# Designing a binder against the SpoOB alpha-helical domain: greasy helices ringed by arginine

The target is the SpoOB alpha-helical domain-containing protein from Bacillota.

Target sequence: MMEAAQMVNLLRRVRHDYANHLQVISGYLELGWEEQLRSYIQDIITQINQERIIFESVAPQDALYFYEQLLTIKDMGIILVYDDLDVKSTQYLKDHNEPVNSIAALRADIARGEDDTVVYISIHEDETGIEMYFSCDSWGGQSRQTRIDKR

The site is a bundle of helices with two characters. Target Leu11, Val14, Tyr18, Leu22, Ile41, Ile44, Ile48 and Phe55 offer a greasy surface that wants to be buried. Around it stand Arg12, Arg15 and Arg52, which want negative partners, while Glu51 repels them. A binder must satisfy both without putting charge where grease belongs.

Starting binder sequence: NEELLEILRDVVEKAFSNDDITAEQVAEALVALEALPEYIIEIALEDDEEAEELYAEFFKDFDDALDEYEERQQ

The starting binder answers with two helices. Its helix 2 lays Val26, Leu30 and Ile41 on the greasy surface. Its helix 3 adds Phe59, Phe62 and Leu66, with Asp63, Asp67 and Glu70 facing the target's arginines. Structures and outcomes alike are computed, not measured, so every effect on binding here is a prediction. Each mutant is compared with the template, the best design so far.

## Ala35Phe and Phe62Ile

Binder Ala35, on helix 2, only grazes target Arg52. Phe62, on helix 3, rests on target Leu11 and Arg15. The double mutant scores far below the template, which stays unchanged. The model finds no trustworthy placement, so new contacts cannot be read. Isoleucine is smaller than phenylalanine and may fill the space at Leu11 less well.

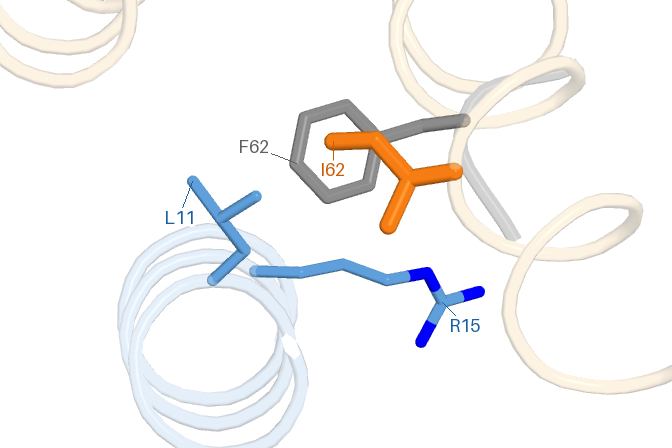
Binder Phe62Ile near target Leu11 and Arg15, with the old side chain gray, the new one orange and the target's residues blue. Throughout, dashed lines are the polar contacts of just the one model drawn; a bond that most other predictions lack is treated as absent in the text.

## Ile21Trp and Val26Glu

Ile21 sits in the loop before helix 2 and touches target Ala4. Val26, on helix 2, is buried against target Met7, Leu11 and Leu64. Together the mutations are predicted to diminish binding severely, and the template stands. Again the pose is unreliable. A likely contributor is Val26Glu, which pushes a negative charge into an entirely greasy pocket.

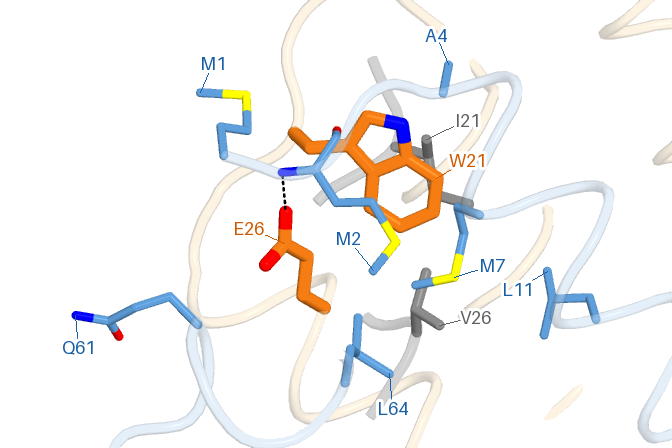
Binder Val26Glu and Ile21Trp, with target Ala4, Met7, Leu11 and Leu64 among the residues drawn.

## Ala23Glu, Asp67Leu and Glu70Asp

Ala23 opens helix 2 against target Pro60 and Gln61. On helix 3, Asp67 forms a salt bridge with target Arg12, and Glu70 does the same while also touching Val8. This mutant scores far below the template and is dropped, with no dependable pose. Asp67Leu removes a negative charge that faces Arg12, which probably hurts, though the three mutations cannot be separated.

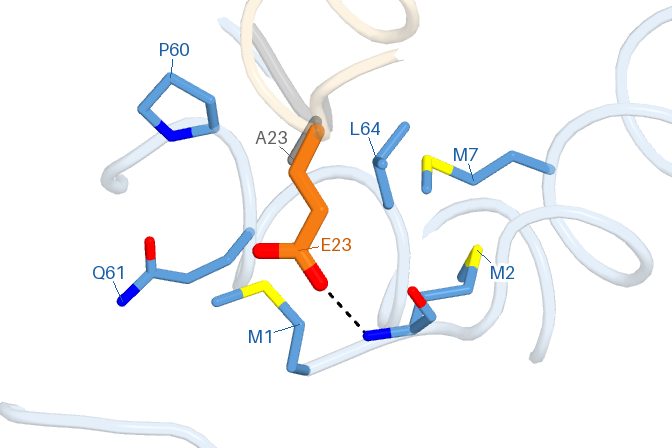
Binder Ala23Glu, with target Met7, Pro60, Gln61 and Leu64 among the residues drawn.

## Phe59Asn and Phe62Trp

Both phenylalanines lie on helix 3. Phe59 covers target Arg15, Tyr18, Ala19 and Leu22, and Phe62 covers Leu11 and Arg15. The pair is predicted to diminish binding by a wide margin, so the template is kept. The interface cannot be placed with confidence. Asparagine is polar and a poor match for Ala19 and Leu22, while tryptophan may be too large for its spot.

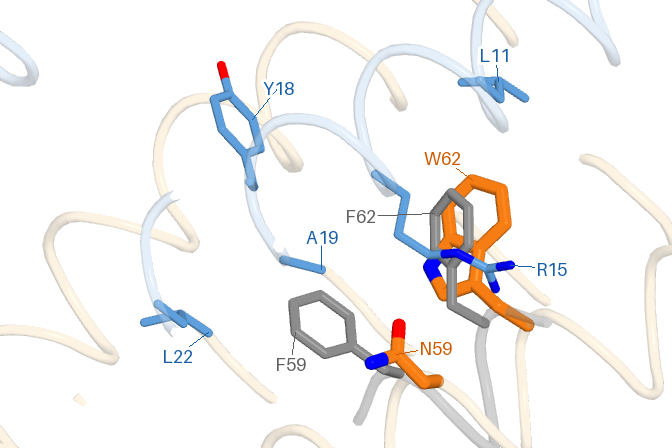
Binder Phe59Asn and Phe62Trp near target Leu11, Arg15, Tyr18, Ala19 and Leu22.

## Asp48His and Leu66Glu

Asp48, at the start of helix 3, sits uncomfortably near target Glu30, like charge facing like. Leu66, further along, packs against target Leu11 and Arg12. The result falls far short of the template, which remains in place, and the model commits to no clear pose. Glutamate could in principle answer Arg12, but its charge is a poor substitute for leucine on Leu11.

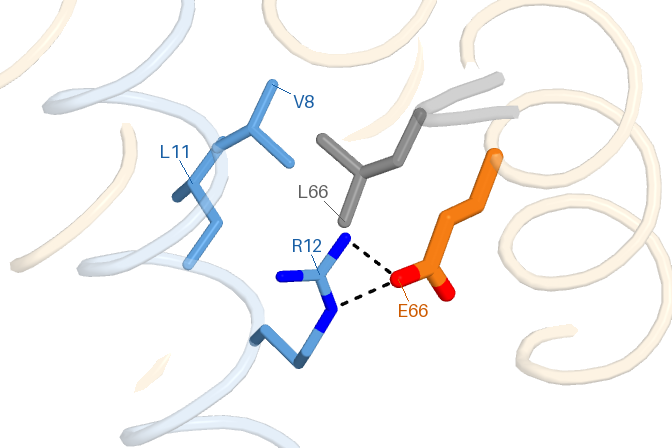
Binder Leu66Glu near target Val8, Leu11 and Arg12.

## Leu36Met, Phe59Leu and Leu66Lys

Leu36 has no lasting contact with the target. Phe59 and Leu66 hold the helix 3 contacts already described, the first from target Arg15 to Leu22, the second on Leu11 and Arg12. This mutant also scores far below the template and is set aside, its pose unresolved. Lysine at 66 brings positive charge towards Arg12, a plausible source of repulsion.

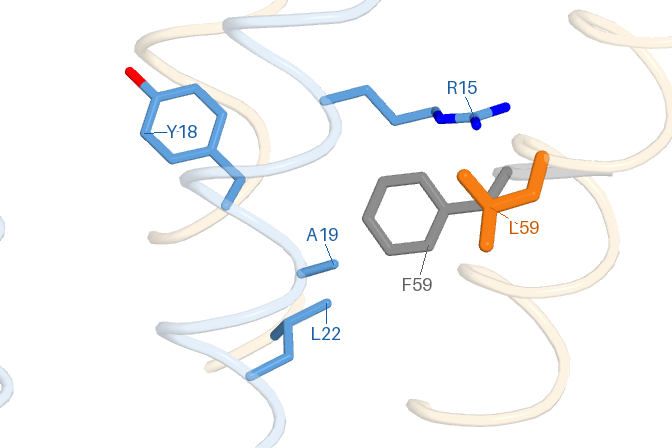
Binder Phe59Leu near target Arg15, Tyr18, Ala19 and Leu22.

## Phe58Met and Leu66Phe

Phe58 makes no steady contact, whereas Leu66 still packs on target Leu11 and Arg12. Here the mutant scores below the template, a plain loss rather than a severe one, and is not carried forward. No reliable contacts emerge. Phenylalanine keeps position 66 greasy, so its extra bulk may be the difficulty.

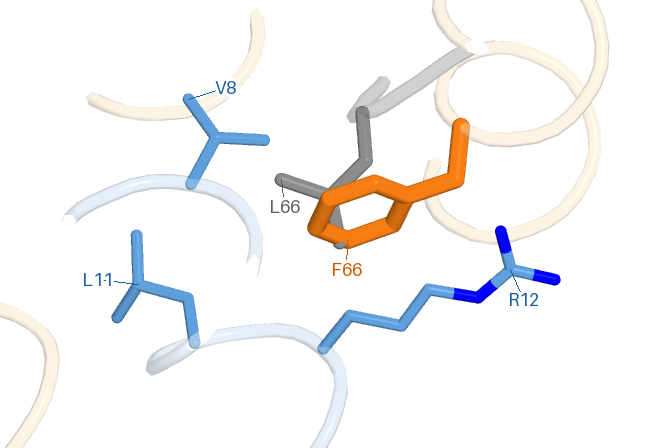
Binder Leu66Phe near target Val8, Leu11 and Arg12.

## Ala23Pro and Phe59Leu

Ala23 touches target Pro60 and Gln61; Phe59 covers Arg15, Tyr18, Ala19 and Leu22. This mutant scores above the template and becomes the new one. Pro23 keeps its old contacts and adds target Met7. Leu59 gives up Leu22, but binder Glu52 now packs there, and the Tyr55 side chain hydrogen-bonds to the backbone of target Tyr18. Proline is usually tolerated near the start of a helix, which may help, but the gain belongs to the pair.

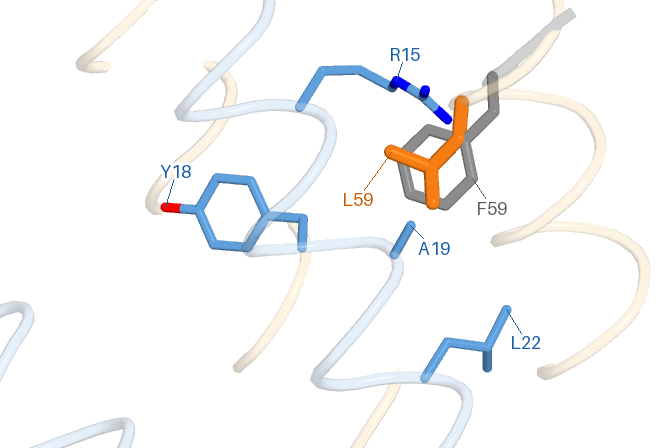
Binder Phe59Leu near target Arg15, Tyr18, Ala19 and Leu22.

## Glu34Gln and Glu70Tyr

In this template, helix 2 residue Glu34 packs on target Ile48 and bridges to Arg52, though Glu51 is close by. Glu70 pairs with target Arg12 and touches Val8. The mutant is predicted to diminish binding, and the template holds. Gln34 rests on Ile48 and Phe55, while Tyr70 scarcely meets Arg12. Both mutations remove negative charge facing arginine, which probably costs more than the relief near Glu51 returns.

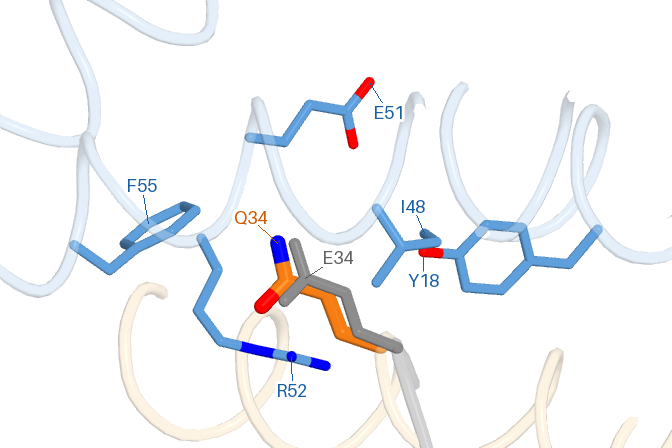
Binder Glu34Gln near target Tyr18, Ile48, Glu51, Arg52 and Phe55.

## Leu8Phe and Pro37Ala

Leu8, on helix 1, has no steady contact with the target. Pro37, within helix 2, packs on target Tyr18, Ile44 and Ile48. The double mutant is predicted to boost binding and replaces the template. Phe8 still touches nothing lasting, and Ala37 keeps only Tyr18. Meanwhile, binder Leu33 reaches Arg15 and Glu34 hydrogen-bonds to Tyr67. Alanine suits the middle of a helix better than proline, a possible reason for the gain despite the lost packing.

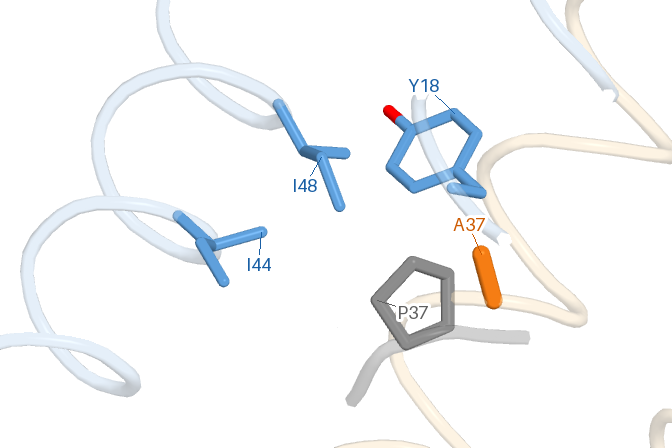
Binder Pro37Ala near target Tyr18, Ile44 and Ile48.

## Asp19Pro, Ile21Val and Leu66Phe

Asp19, in the loop, touches nothing steadily; Ile21 meets target Ala4; Leu66 packs on Leu11 and Arg12. The triple mutant scores far below the template and is discarded. Pro19 just brushes Ala4, and Val21 keeps it. Phe66 trades Leu11 for Val8, and the salt bridge from binder Asp67 to target Arg12 disappears. That lost charge pairing may explain part of the drop.

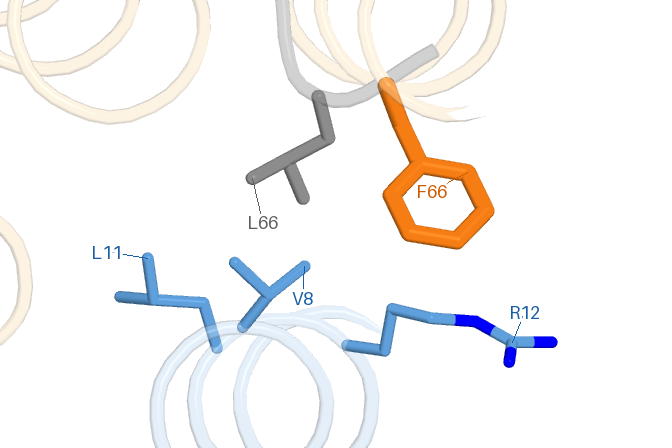
Binder Leu66Phe near target Val8, Leu11 and Arg12.

## Glu34Arg, Ile41Val and Leu66Phe

Glu34 now packs on target Tyr18 and hydrogen-bonds to Tyr67, still near Glu51. Binder Ile41 nestles among target Ile25, Ile41 and Ile44, and Leu66 keeps its usual partners. The outcome is a large predicted loss, and the template survives. Arg34 gains a salt bridge with Glu51 and contacts with Ile48 and Phe55, yet loses Tyr67. Val41 drops Ile25, and Phe66 drops Leu11. Smaller valine may simply fill less of the greasy surface.

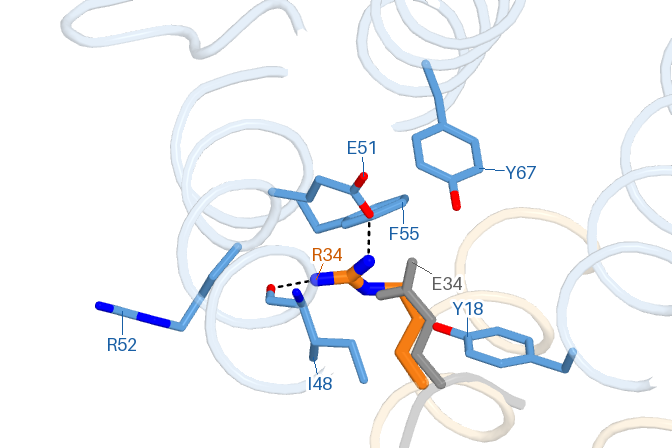
Binder Glu34Arg near target Tyr18, Ile48, Glu51, Arg52, Phe55 and Tyr67.

## Glu38Met and Asp63Asn

Glu38, on helix 2, packs on target Ile45 and bridges to Arg52. Asp63, on helix 3, pairs with target Arg15. The mutant scores below the template, which is retained. Met38 moves to Ile48, and Asn63 manages only a hydrogen bond to Arg15. Binder Asp67 also loses its bridge to Arg12. Neutral side chains cannot replace charge pairing with arginine, the likeliest reason for the decline.

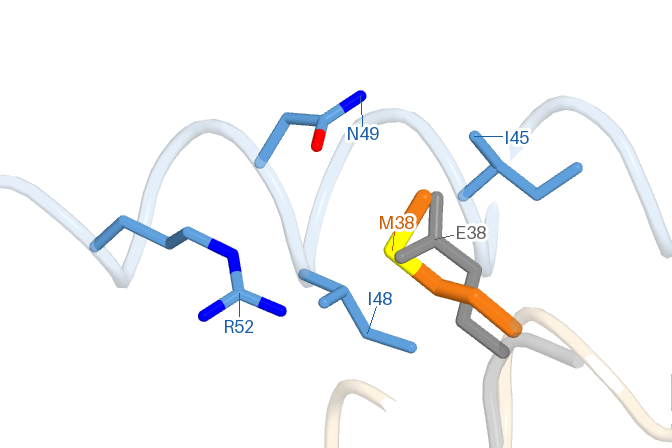
Binder Glu38Met near target Ile45, Ile48, Asn49 and Arg52.

## Glu24Ser, Ala37Ser and Leu66Met

Glu24, early in helix 2, touches target Pro60. Ala37 touches Tyr18, and Leu66 packs on Leu11 and Arg12. This mutant scores far above the template and takes its place. Oddly, Ser24, Ser37 and Met66 keep the very same partners as the residues they replace. The contacts therefore do not explain the large gain, nor show which mutation drives it.

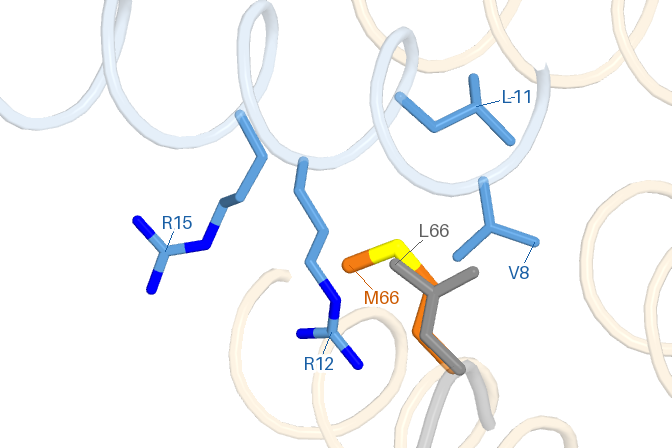
Binder Leu66Met near target Val8, Leu11, Arg12 and Arg15.

## Ile41Leu and Met66Phe

Binder Ile41 now touches target Tyr18, Ile25, Ile41 and Ile44, while Met66 covers Leu11 and Arg12. The pair is predicted to diminish binding, so the template remains. Leu41 leaves Tyr18 and Ile25 for Ile45. Phe66 keeps its partners and adds Arg15. Leucine is as greasy as isoleucine but shaped differently, which may account for the poorer fit at 41.

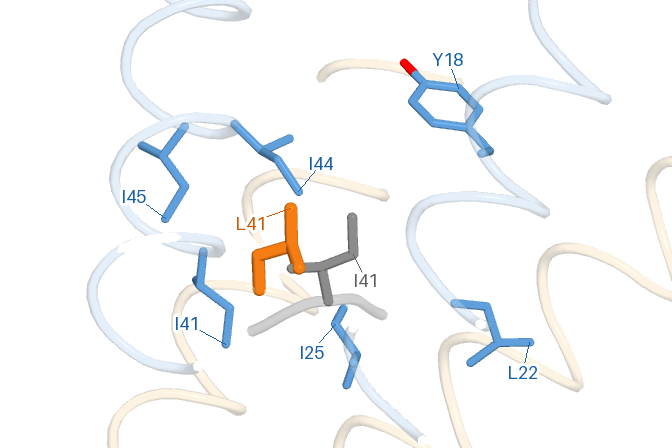
Binder Ile41Leu near target Tyr18, Leu22, Ile25, Ile41, Ile44 and Ile45.

## Ile21Val and Glu34Gln

Ile21 touches target Ala4. Glu34 packs on Tyr18, hydrogen-bonds to Tyr67 and sits near Glu51. The mutant scores below the template and goes no further. Val21 keeps Ala4, and Gln34 now hydrogen-bonds to Glu51 instead of Tyr67. Easing the repulsion at Glu51 is evidently not enough; the lost bond to Tyr67 may matter more.

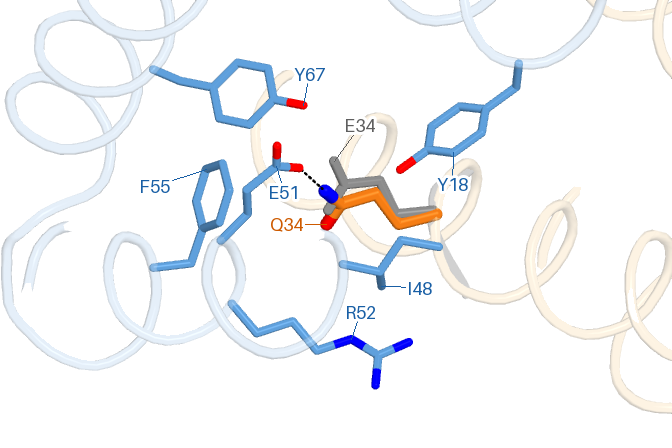
Binder Glu34Gln near target Tyr18, Ile48, Glu51, Arg52, Phe55 and Tyr67.

## Ser37Ala, Ile41Leu and Met66Phe

This mutant repeats the earlier Ile41Leu and Met66Phe pair and adds Ser37Ala, at a residue that touches target Tyr18. It lands far below the template, which is unchanged. Ala37 keeps Tyr18, and the other two settle as they did before. Since the pair without Ser37Ala loses less, serine appears to be favored at 37 in this setting, though its contact does not show why.

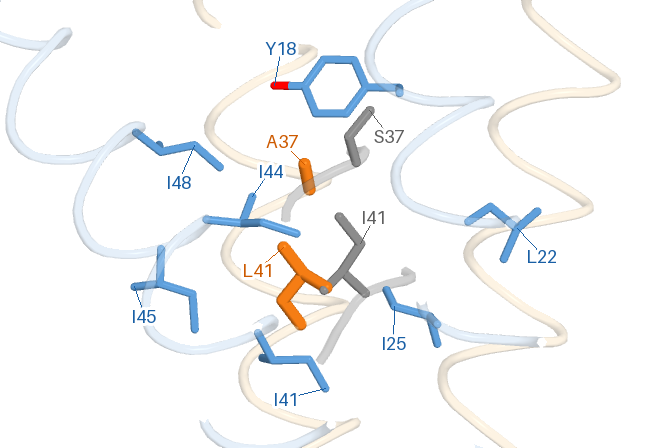
Binder Ile41Leu and Ser37Ala, with target Tyr18, Ile25, Ile41, Ile44, Ile45 and Ile48 among the residues drawn.

## Ile41Leu and Tyr55Ala

Ile41 keeps the partners listed above. Tyr55, on helix 3, hydrogen-bonds to target Arg15 and packs on Ala19 and Leu22. The double mutant is predicted to diminish binding, and the template is kept. Leu41 again abandons Tyr18 and Ile25, while Ala55 retains only Leu22. Alanine has neither the ring nor the hydroxyl of tyrosine, a probable cost.

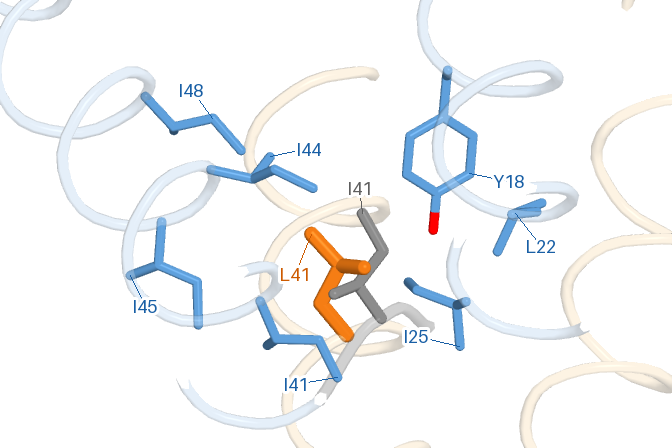
Binder Ile41Leu, with target Tyr18, Ile25, Ile41, Ile44, Ile45 and Ile48 among the residues drawn.

## Leu30Ile, Leu59Glu and Met66Asn

Leu30, central on helix 2, packs on target Leu10, Leu11, Val14, Phe55 and Tyr67. Leu59 rests on Arg15, and Met66 on Leu11 and Arg12. The triple mutant scores far below the template and is rejected. Ile30 loses Leu11. Glu59 gains a salt bridge with Arg15, but Asn66 has only a hydrogen bond to Arg12, and binder Asp67 loses its bridge there. Polar asparagine is a weak replacement for methionine on Leu11.

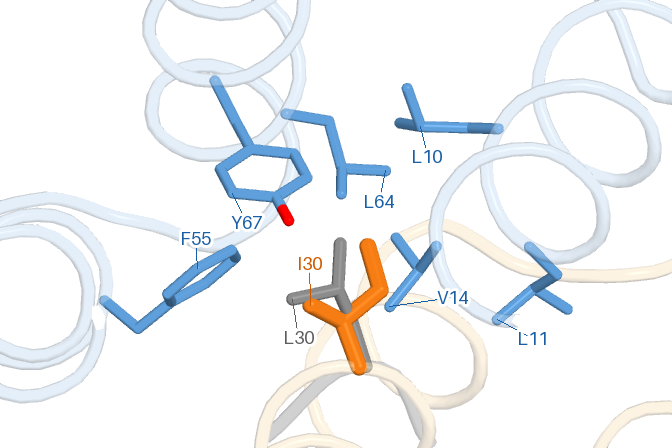
Binder Leu30Ile near target Leu10, Leu11, Val14, Phe55, Leu64 and Tyr67.

## The best design

The best design is the Glu24Ser, Ala37Ser and Leu66Met mutant, which also carries Leu8Phe, Ala23Pro and Phe59Leu. It scores far above the starting binder, and its modelled interface is confident.

Final binder sequence: NEELLEIFRDVVEKAFSNDDITPSQVAEALVALEALSEYIIEIALEDDEEAEELYAEFLKDFDDAMDEYEERQQ

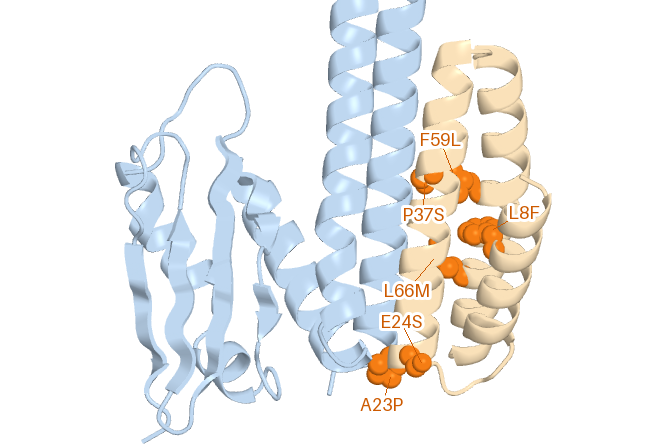
The whole final complex, with the target pale blue, the binder pale orange and the side chains that differ from the start shown as orange spheres.

## What this target wants from a binder

The predictions favor a greasy core on helix 2. Val26, Leu30 and Ile41 cover the target from Met7 and Leu11 to Ile44. Both valine and leucine at 41 appear only in losing mutants, so isoleucine looks best there, though other mutations always came along.

On helix 3, position 66 favors a flexible, greasy side chain. Methionine sits in the best design, while glutamate, lysine, asparagine and phenylalanine occur only in losing combinations. Phenylalanine is retained at 62, and leucine serves at 59, although leucine there also appears in one failed combination. Tyr55 seems worth keeping for target Arg15 and Leu22.

Around this core, the predictions favor acids facing arginine: Glu38 towards Arg52, Asp63 towards Arg15, and Asp67 and Glu70 towards Arg12. Glu34 also looks worth keeping despite nearby Glu51, since neither glutamine nor arginine helps there. Proline is accepted at 23, near the start of helix 2, while alanine or serine seems preferable to proline at 37.

What to avoid is charge buried against Leu11 and Leu64, neutral replacements for the acids, and extra bulk at 66. Most mutations were tested in company, so these are leanings, not isolated effects.